The target is a DUF1569 domain-containing protein from Flammeovirga.

Target sequence: MEIIDLVNQLSHYNKPNILLKKKSKVSAVGVDWHLYHSILSINKICEALLISNPNLFMSHFNIKWWIIKMIKKFPRGKAKAPKYVTNFGTIDQVIVDMEIEKSYQLLIDIDQLSTKHYFKHFVFGDLPLNDAKKLMMIHTQHHIDIIEDIIRN

Starting minibinder: QDEEFELSPEEEEEFFDVLEPALESQLEKSPPGDESSRNYRRLLAYVRAYRRYHRNDSADFSDYARDNGFDSEDLEAFLYDLLRDIYAFLS

Predicted structure:
């Protein structure tokens, strides 16, 4: 499974009748939020990889990142109080399409990078290219699983 | 961002059922004196202590932690911080 396959799945949800779906039992926000958040996160990580200077990469062990890579899928739990979530304003099909088209090009562009291009994560530290791809996969799959739970009858 | 996060007891066991053997496997593969081995060993000790406390079902956690050489407040704070950061990433 590659990140491009997950972007294709996100594109499948980009329909007005699906975007509007919400299920408060599953999440405080709807399909539109999870989709848009996921695609923006992919694009942000790709853009950071592209502008990174591989000569500045500092390899560093991070136990929390190691745990994420080993487990990949976590129980979602319950918040005891409302979570603070980013307010993106109106999320419509056109805005989402624009970001998805950007993702396809960015994913092509990062395929040309060396393994020491990196994404600086405030918790995990410097993630080299292959780890940044794993980060995008794990994070995007998490939100796709939430979308599927919202959609499921 | 003052969100509280809570896993059910079943979800905690599911998480630790994966994490504990992964730590054990990693330590078997790691050469003695490896920088990361100290971190895996400490985390494994914390996970084992936490799980034993919950399985004993009868002891005050502070008394249990003291009897096993752990500061109970530090152990709970460490596990809470770890889970909070992991699940903030997943948000």
């Amino acid at each position: 499974m590659e990140i491009i396959d997950l972007v294709n799945q996100l594109s499948h949800y980009n329909k007005p009748n699906i975007l509007l779906k919400k299920k408060s039992k599953v999440s405080a926000v709807g399909v539109d939020w999870h989709l848009y958040h996921s695609i923006l996160s992919i694009n942000k990580i790709c853009e950071a990889l592209l502008i990174s200077n591989p000569n500045l990469f500092m390899s560093h062990f991070n136990i929390k990142w190691w745990i994420i890579k080993m487990i990949k899928k976590f129980p979602r739990g319950k918040a005891k109080a409302p979570k603070y979530v980013t307010n993106f304003g109106t999320i419509d099909q056109v805005i989402v399409d624009m970001e998805i088209e950007k993702s396809y090009q960015l994913l092509i562009d990062i395929d040309q990078l060396s393994t020491k291009h990196y994404f600086k994560h405030f918790v995990f530290g410097d993630l080299p290219l292959n780890d940044a791809k794993k980060l995008m996969m794990i994070h995007t799959q998490h939100h796709i699983d939430i979308i599927e739970d919202i959609i499921r009858n | 961002q003052d969100e509280e996060f809570e896993l059910s007891p079943e979800e905690e066991e599911e998480f630790f059922d994966v994490l504990e053997p992964a730590l054990e496997s990693q330590l078997e593969k790691s050469p003695p004196g490896d920088e990361s081995s100290r971190n895996y060993r400490r985390l494994l000790a914390y996970v084992r202590a936490y799980r034993r406390y919950h399985r004993n079902d009868s002891a005050d956690f502070s008394d249990y932690a003291r009897d096993n050489g752990f500061d109970s407040e530090d152990l709970e704070a460490f596990l809470y911080d770890l889970l909070r950061d992991i699940y903030a990433f997943l948000s």

Nothing here has been measured in a lab: every structure and outcome is a computed prediction.

Could the binder mutations p.Ala22Leu and p.Ser91Gln give a tighter predicted hold on the target?

Prediction: Yes, a tighter hold, and this variant becomes the current lead. In helix 1, Ala22 only grazes the target's Trp66 and Met70, whereas the longer leucine rests against Met70, plausibly filling a hydrophobic gap. At the binder's tip, Gln91 keeps a backbone hydrogen bond to target His37 and adds one to His143. Either mutation could be responsible.

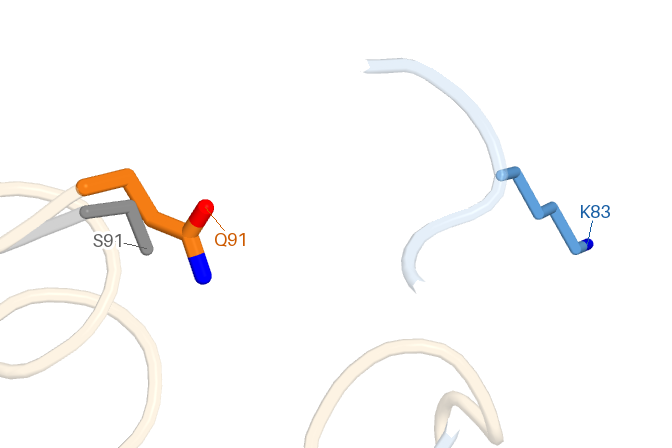
Binder p.Ser91Gln near target Lys83, with the old side chain gray, the new one orange and target residues blue. The close-ups each come from a single predicted structure, whose polar contacts are dashed; a bond that most other predictions lack is treated as absent in the text.

Would you expect p.Glu4Ser and p.Phe15His to help the binder engage the target?

Prediction: No, they should badly hinder engagement, and no reliable pose emerges. In the current lead, Glu4 in the opening loop touches target Lys83, while Phe15 in helix 1 lies against target Ile71 and Phe74. A smaller, more polar histidine probably suits that oily patch poorly, though the serine may contribute.

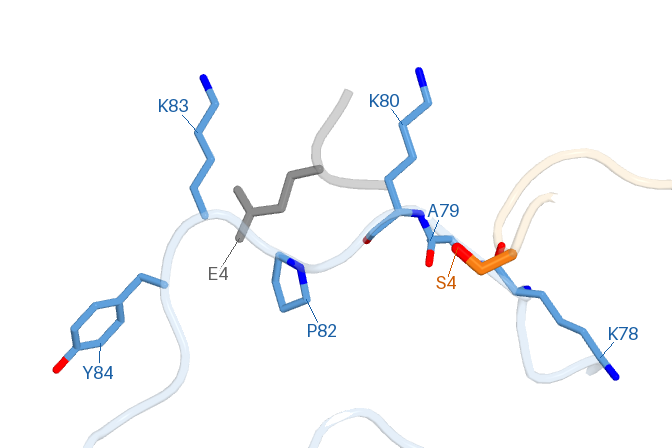
p.Glu4Ser laid onto the earlier pose, near target Lys78, Lys80, Lys83 and Tyr84.

Is combining p.Leu19Glu and p.Leu90Gln neutral for predicted binding?

Prediction: No, it is severely detrimental, leaving the binder's placement uncertain. Leu19 in helix 1 normally covers the target's Ile67 and Ile71, and Leu90 in helix 4 meets its Phe74 and His142. Burying charged or polar groups there would strip them of water, a likely cost for either mutation.

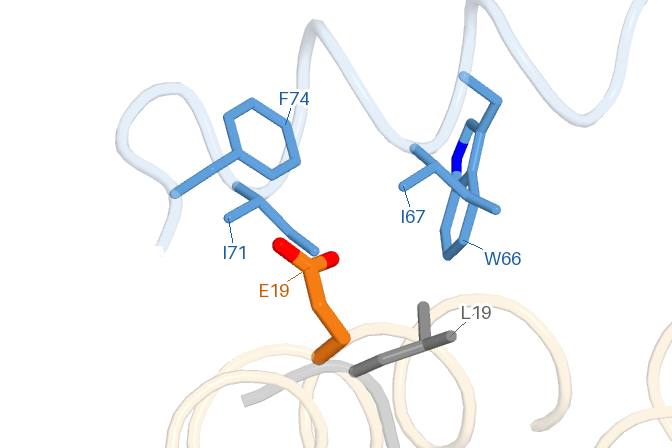
p.Leu19Glu laid onto the earlier pose, with target Trp66, Ile67, Ile71 and Phe74.

Are p.Phe5Arg and p.Phe89Met likely to strengthen binding?

Prediction: No, they probably weaken it greatly, and no dependable complex forms. Phe89 in helix 4 sits among the target's Ile68, Phe124, Leu135, Ile138 and His139, where methionine would stay hydrophobic but change the fit. Loop residue Phe5 only brushes target Ala79, yet arginine would bring positive charge toward a lysine-rich stretch. The two effects cannot be separated.

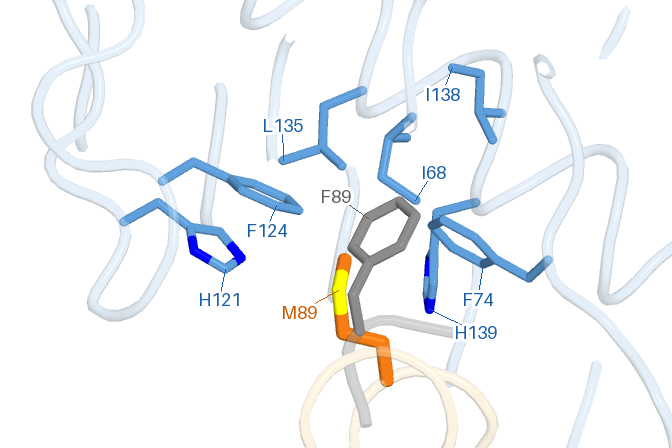
p.Phe89Met among target Ile68, Phe124, Leu135, Ile138 and His139.

True or false: p.Glu11Asn and p.Leu82Tyr would cost the binder some predicted binding.

Prediction: True, a great deal is lost, along with any trustworthy pose. In the current lead, Glu11 in helix 1 leans on target Pro75, and Leu82 in helix 4 fits against target Lys64 and Ile67. Asparagine may be too short for the first site, or tyrosine too bulky for the second.

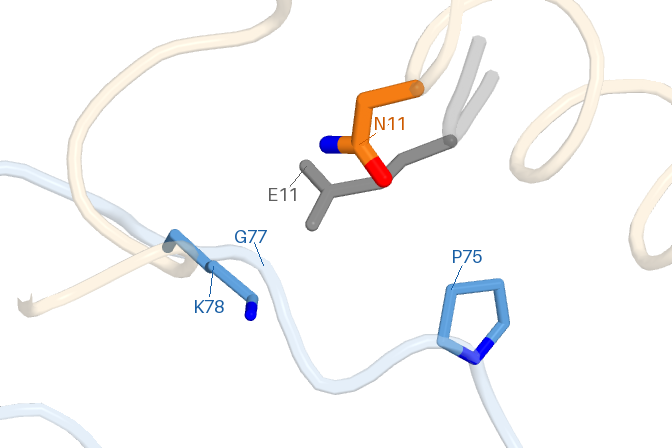
p.Glu11Asn laid onto the earlier pose, beside target Pro75, Gly77 and Lys78.

Could p.Glu6Ser, p.Ser36Ala and p.Asn39Gln tighten the modelled hold?

Prediction: Yes, the hold is tighter, and all three enter the current lead. In helix 2, Ala36 settles against target Phe61, which serine hardly reached, and Gln39 maintains contact with the same ring. Alanine and glutamine both favor helices more than the residues they replace, which may help. Loop position 6 skims target Gly77 and Lys78 before and after. The gain comes despite Leu90 losing its backbone hydrogen bond to target His142.

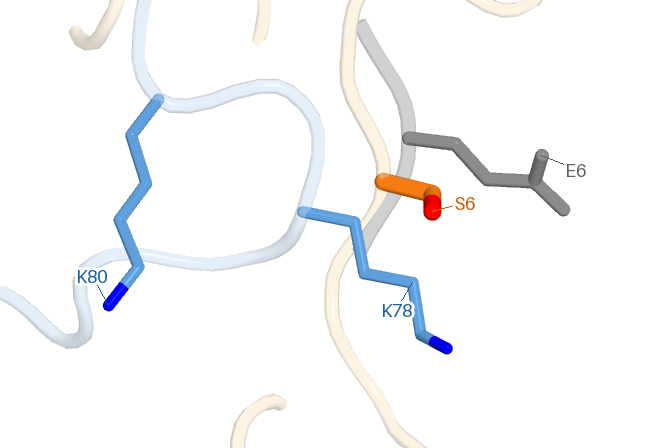
p.Glu6Ser beside target Lys78 and Lys80.

Would you expect p.Leu19Ile and p.Leu90Val to improve engagement?

Prediction: No, they should hinder it. Ile19 keeps target Ile67 but lets go of Ile71, and the binder's Phe15 loses target Ile71 and Phe74. Val90 retains leucine's partners, Phe74, His142 and His143, so the visible damage centers on helix 1. Both new side chains branch close to the backbone, suggesting that shape matters as well as hydrophobicity.

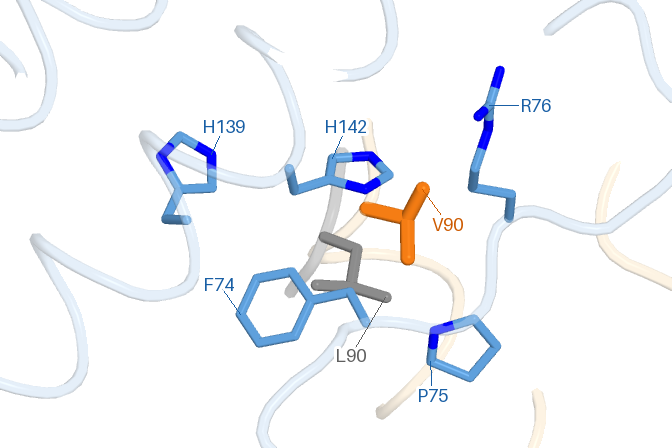
p.Leu90Val with target Phe74, His139 and His142.

Is the pairing of p.Phe89Ala and p.Leu90Met neutral for predicted binding?

Prediction: No, it is beneficial, and the current lead takes on both. Ala89 gives up much of phenylalanine's hydrophobic pocket and touches target Val123 and Phe124. Met90 trades target Phe74 for Ile138, stays against His142 and regains the backbone hydrogen bond to it. The binder's Phe5 and Leu83 now reach Phe74. A small residue beside a flexible one may let helix 4 seat differently, so Phe89 looks replaceable, at least alongside Met90.

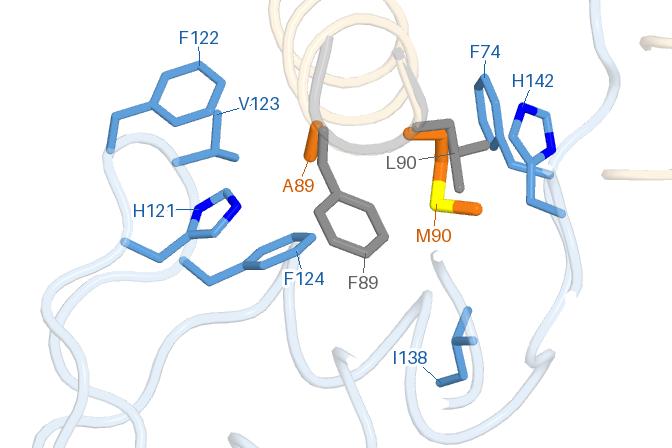
p.Phe89Ala and p.Leu90Met with target Phe74, Val123, Phe124, Ile138 and His142.

Are p.Glu3Asn, p.Ile86Ala and p.Tyr87Phe likely to strengthen binding?

Prediction: No, they probably weaken it sharply, and the pose shifts. In helix 4, Ile86 spans the target's Lys64, Ile67, Ile68 and Phe74, while alanine reaches only Ile68 and Phe124. Phe87 leaves target Arg76 for Ile68, Ile71, Phe74 and Pro75, and Asn3 in the opening loop also meets Pro75. The binder's Ser6 and Glu11 lose hydrogen bonds to the target backbone. Removing central bulk at 86 is one plausible cause.

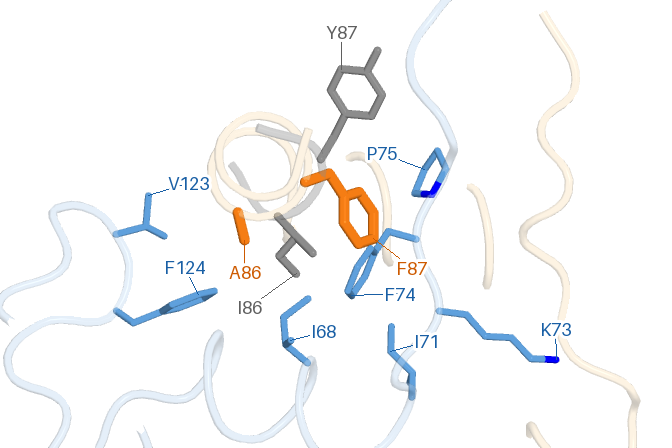
p.Tyr87Phe and p.Ile86Ala with target Ile68, Ile71, Phe74, Pro75 and Phe124.

True or false: p.Glu3Asp, p.Glu4Asp and p.Glu35Asp would reduce predicted binding.

Prediction: False; binding is retained at about the same level, and the current lead stands. Positions 3 and 4 only skim the target loop around Lys80, and position 35 in helix 2 has no lasting target partner in either form. Shortening these peripheral side chains while keeping their charge appears harmless, even though Phe5 slips off target Phe74.

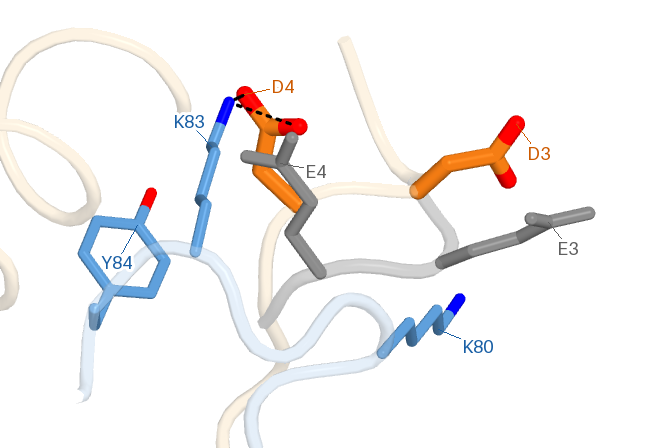
p.Glu4Asp and p.Glu3Asp near target Lys80, Lys83 and Tyr84.

Could p.Ser6Thr, p.Tyr40Leu and p.Ile86Leu give a tighter predicted hold?

Prediction: No, the hold stays similar, so none is adopted. Thr6 preserves the backbone hydrogen bond with target Lys78 and also touches Lys80. In helix 2, Leu40 keeps tyrosine's partners, target Phe61 and Trp66, and adds Ile63. Leu86 meets the same residues as isoleucine. Hydrophobic coverage, rather than one particular side chain, seems to count at 40 and 86.

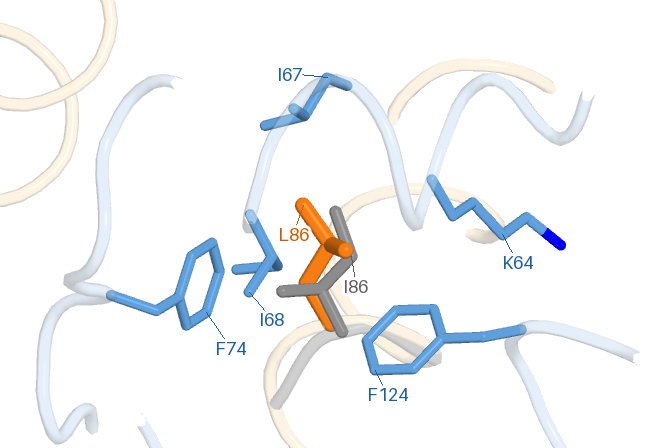
p.Ile86Leu against target Lys64, Ile67, Ile68 and Phe74.

Would you expect p.Phe5Tyr and p.Asp85Gly to help engagement?

Prediction: No, they should hinder it severely. Tyr5 leaves target Phe74 and only grazes Pro75. Gly85 forfeits aspartate's salt bridge to target Lys64 and most of its contact with Val123, and the binder's Asp81 pairs with Lys64 instead. Glycine also tends to destabilize helices. Since Phe5 has lost Phe74 before at no clear cost, the mutation in helix 4 is the stronger suspect.

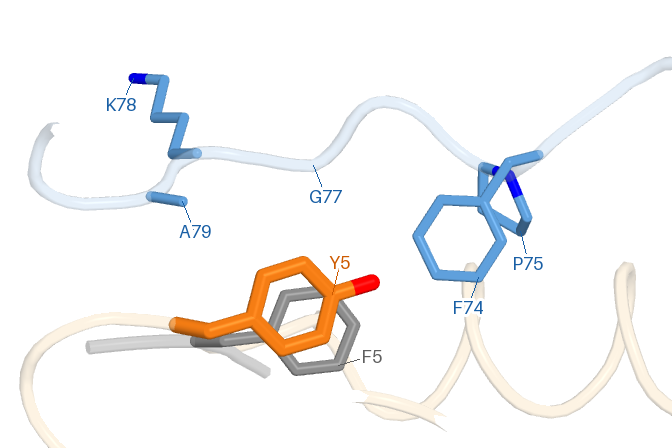
p.Phe5Tyr near target Phe74, Pro75, Gly77 and Lys78.

Are p.Tyr40Asp and p.Gln91Leu together neutral for predicted binding?

Prediction: No, they are highly detrimental, and the binder finds no convincing pose. Aspartate puts a short, charged group where Tyr40 covers the target's aromatic Phe61 and Trp66. Gln91 bonds to target His37 and His143 through its backbone, which leucine could in principle do too. That points toward position 40 without proving it.

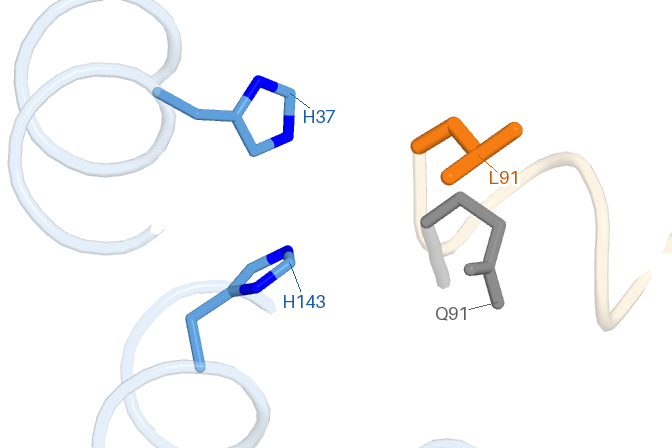
p.Gln91Leu beside target His37 and His143.

Are p.Glu35Ala and p.Leu83Ile likely to strengthen binding?

Prediction: No, they probably weaken it. Position 35 remains clear of the target. In helix 4, Leu83 touches target Phe74 but isoleucine does not, and the binder's Phe5 also drifts from that ring toward Gly77. Isoleucine's different branching may leave Phe74 less well covered.

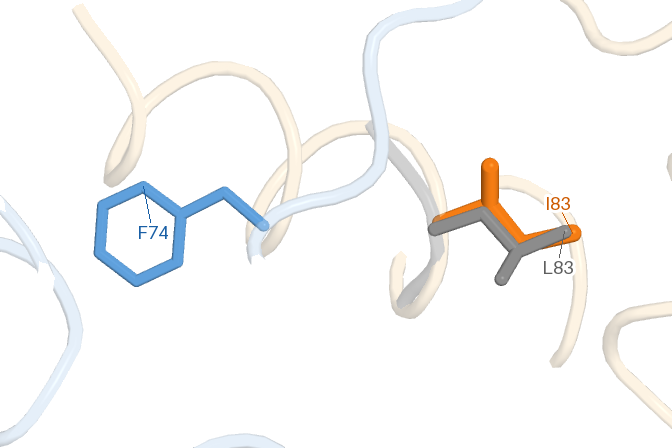
p.Leu83Ile near target Phe74.

True or false: p.Tyr40Val and p.Tyr87Ile would cost the binder predicted binding.

Prediction: True, and the loss is large. Val40 gives up target Phe61 and Trp66 and scarcely reaches Ile63, so it seems too short where leucine sufficed. Ile87 only brushes target Arg76, on which tyrosine rested. The binder's Glu11 also loses target Pro75 and its hydrogen bond to the Gly77 backbone. Either mutation could drive the decline.

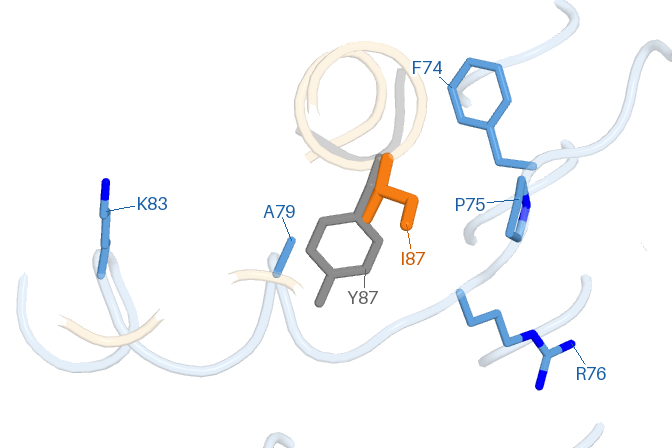
p.Tyr87Ile near target Phe74, Pro75, Arg76 and Ala79.

The best design overall carries p.Glu6Ser, p.Ala22Leu, p.Ser36Ala, p.Asn39Gln, p.Phe89Ala, p.Leu90Met and p.Ser91Gln. It is predicted to bind far better than the starting minibinder, with a confidently modelled interface.

Final sequence: QDEEFSLSPEEEEEFFDVLEPLLESQLEKSPPGDEASRQYRRLLAYVRAYRRYHRNDSADFSDYARDNGFDSEDLEAFLYDLLRDIYAAMQ

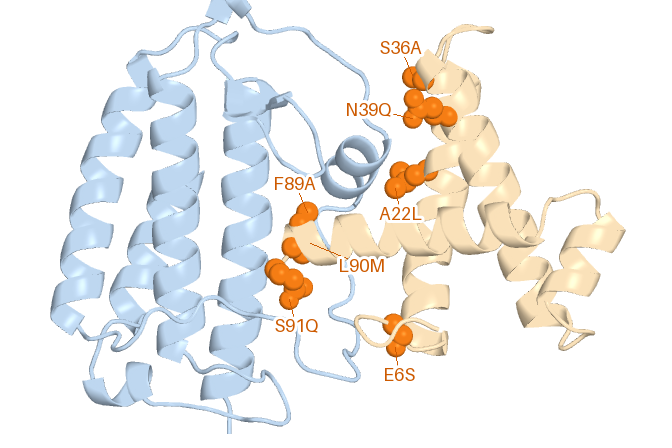
The whole final complex, with the target pale blue, the binder pale orange and side chains that differ from the start as orange spheres.

The predictions favor broad hydrophobic coverage of the target from Phe61 to Phe74. Binder helix 1 supplies Phe15, Leu19 and Leu22 against target Ile67, Met70, Ile71 and Phe74. Helix 2 covers target Phe61 with Ala36 and Gln39, and prefers a sizeable side chain at 40, tyrosine or leucine, that also reaches Trp66. Helix 4 does best with leucine at 82 and 83, isoleucine or leucine at 86, and the pairing of Ala89 with Met90.

Polar contacts frame this core. The binder's Asp85 pairs with target Lys64, Glu11 and Ser6 bond to the backbone of Gly77 and Lys78, and Tyr87 rests on Arg76. The backbone of binder residues 90 and 91 engages target His37, His142 and His143.

Because mutations come in groups, the warnings are inferences. The predictions argue against polar or charged residues at binder positions 15, 19 and 90, short side chains at 40 and 86, glycine at 85, and replacing leucine with isoleucine or valine at 19, 83 or 90. Peripheral positions 3, 4 and 35 appear to tolerate a swap of one acidic residue for another.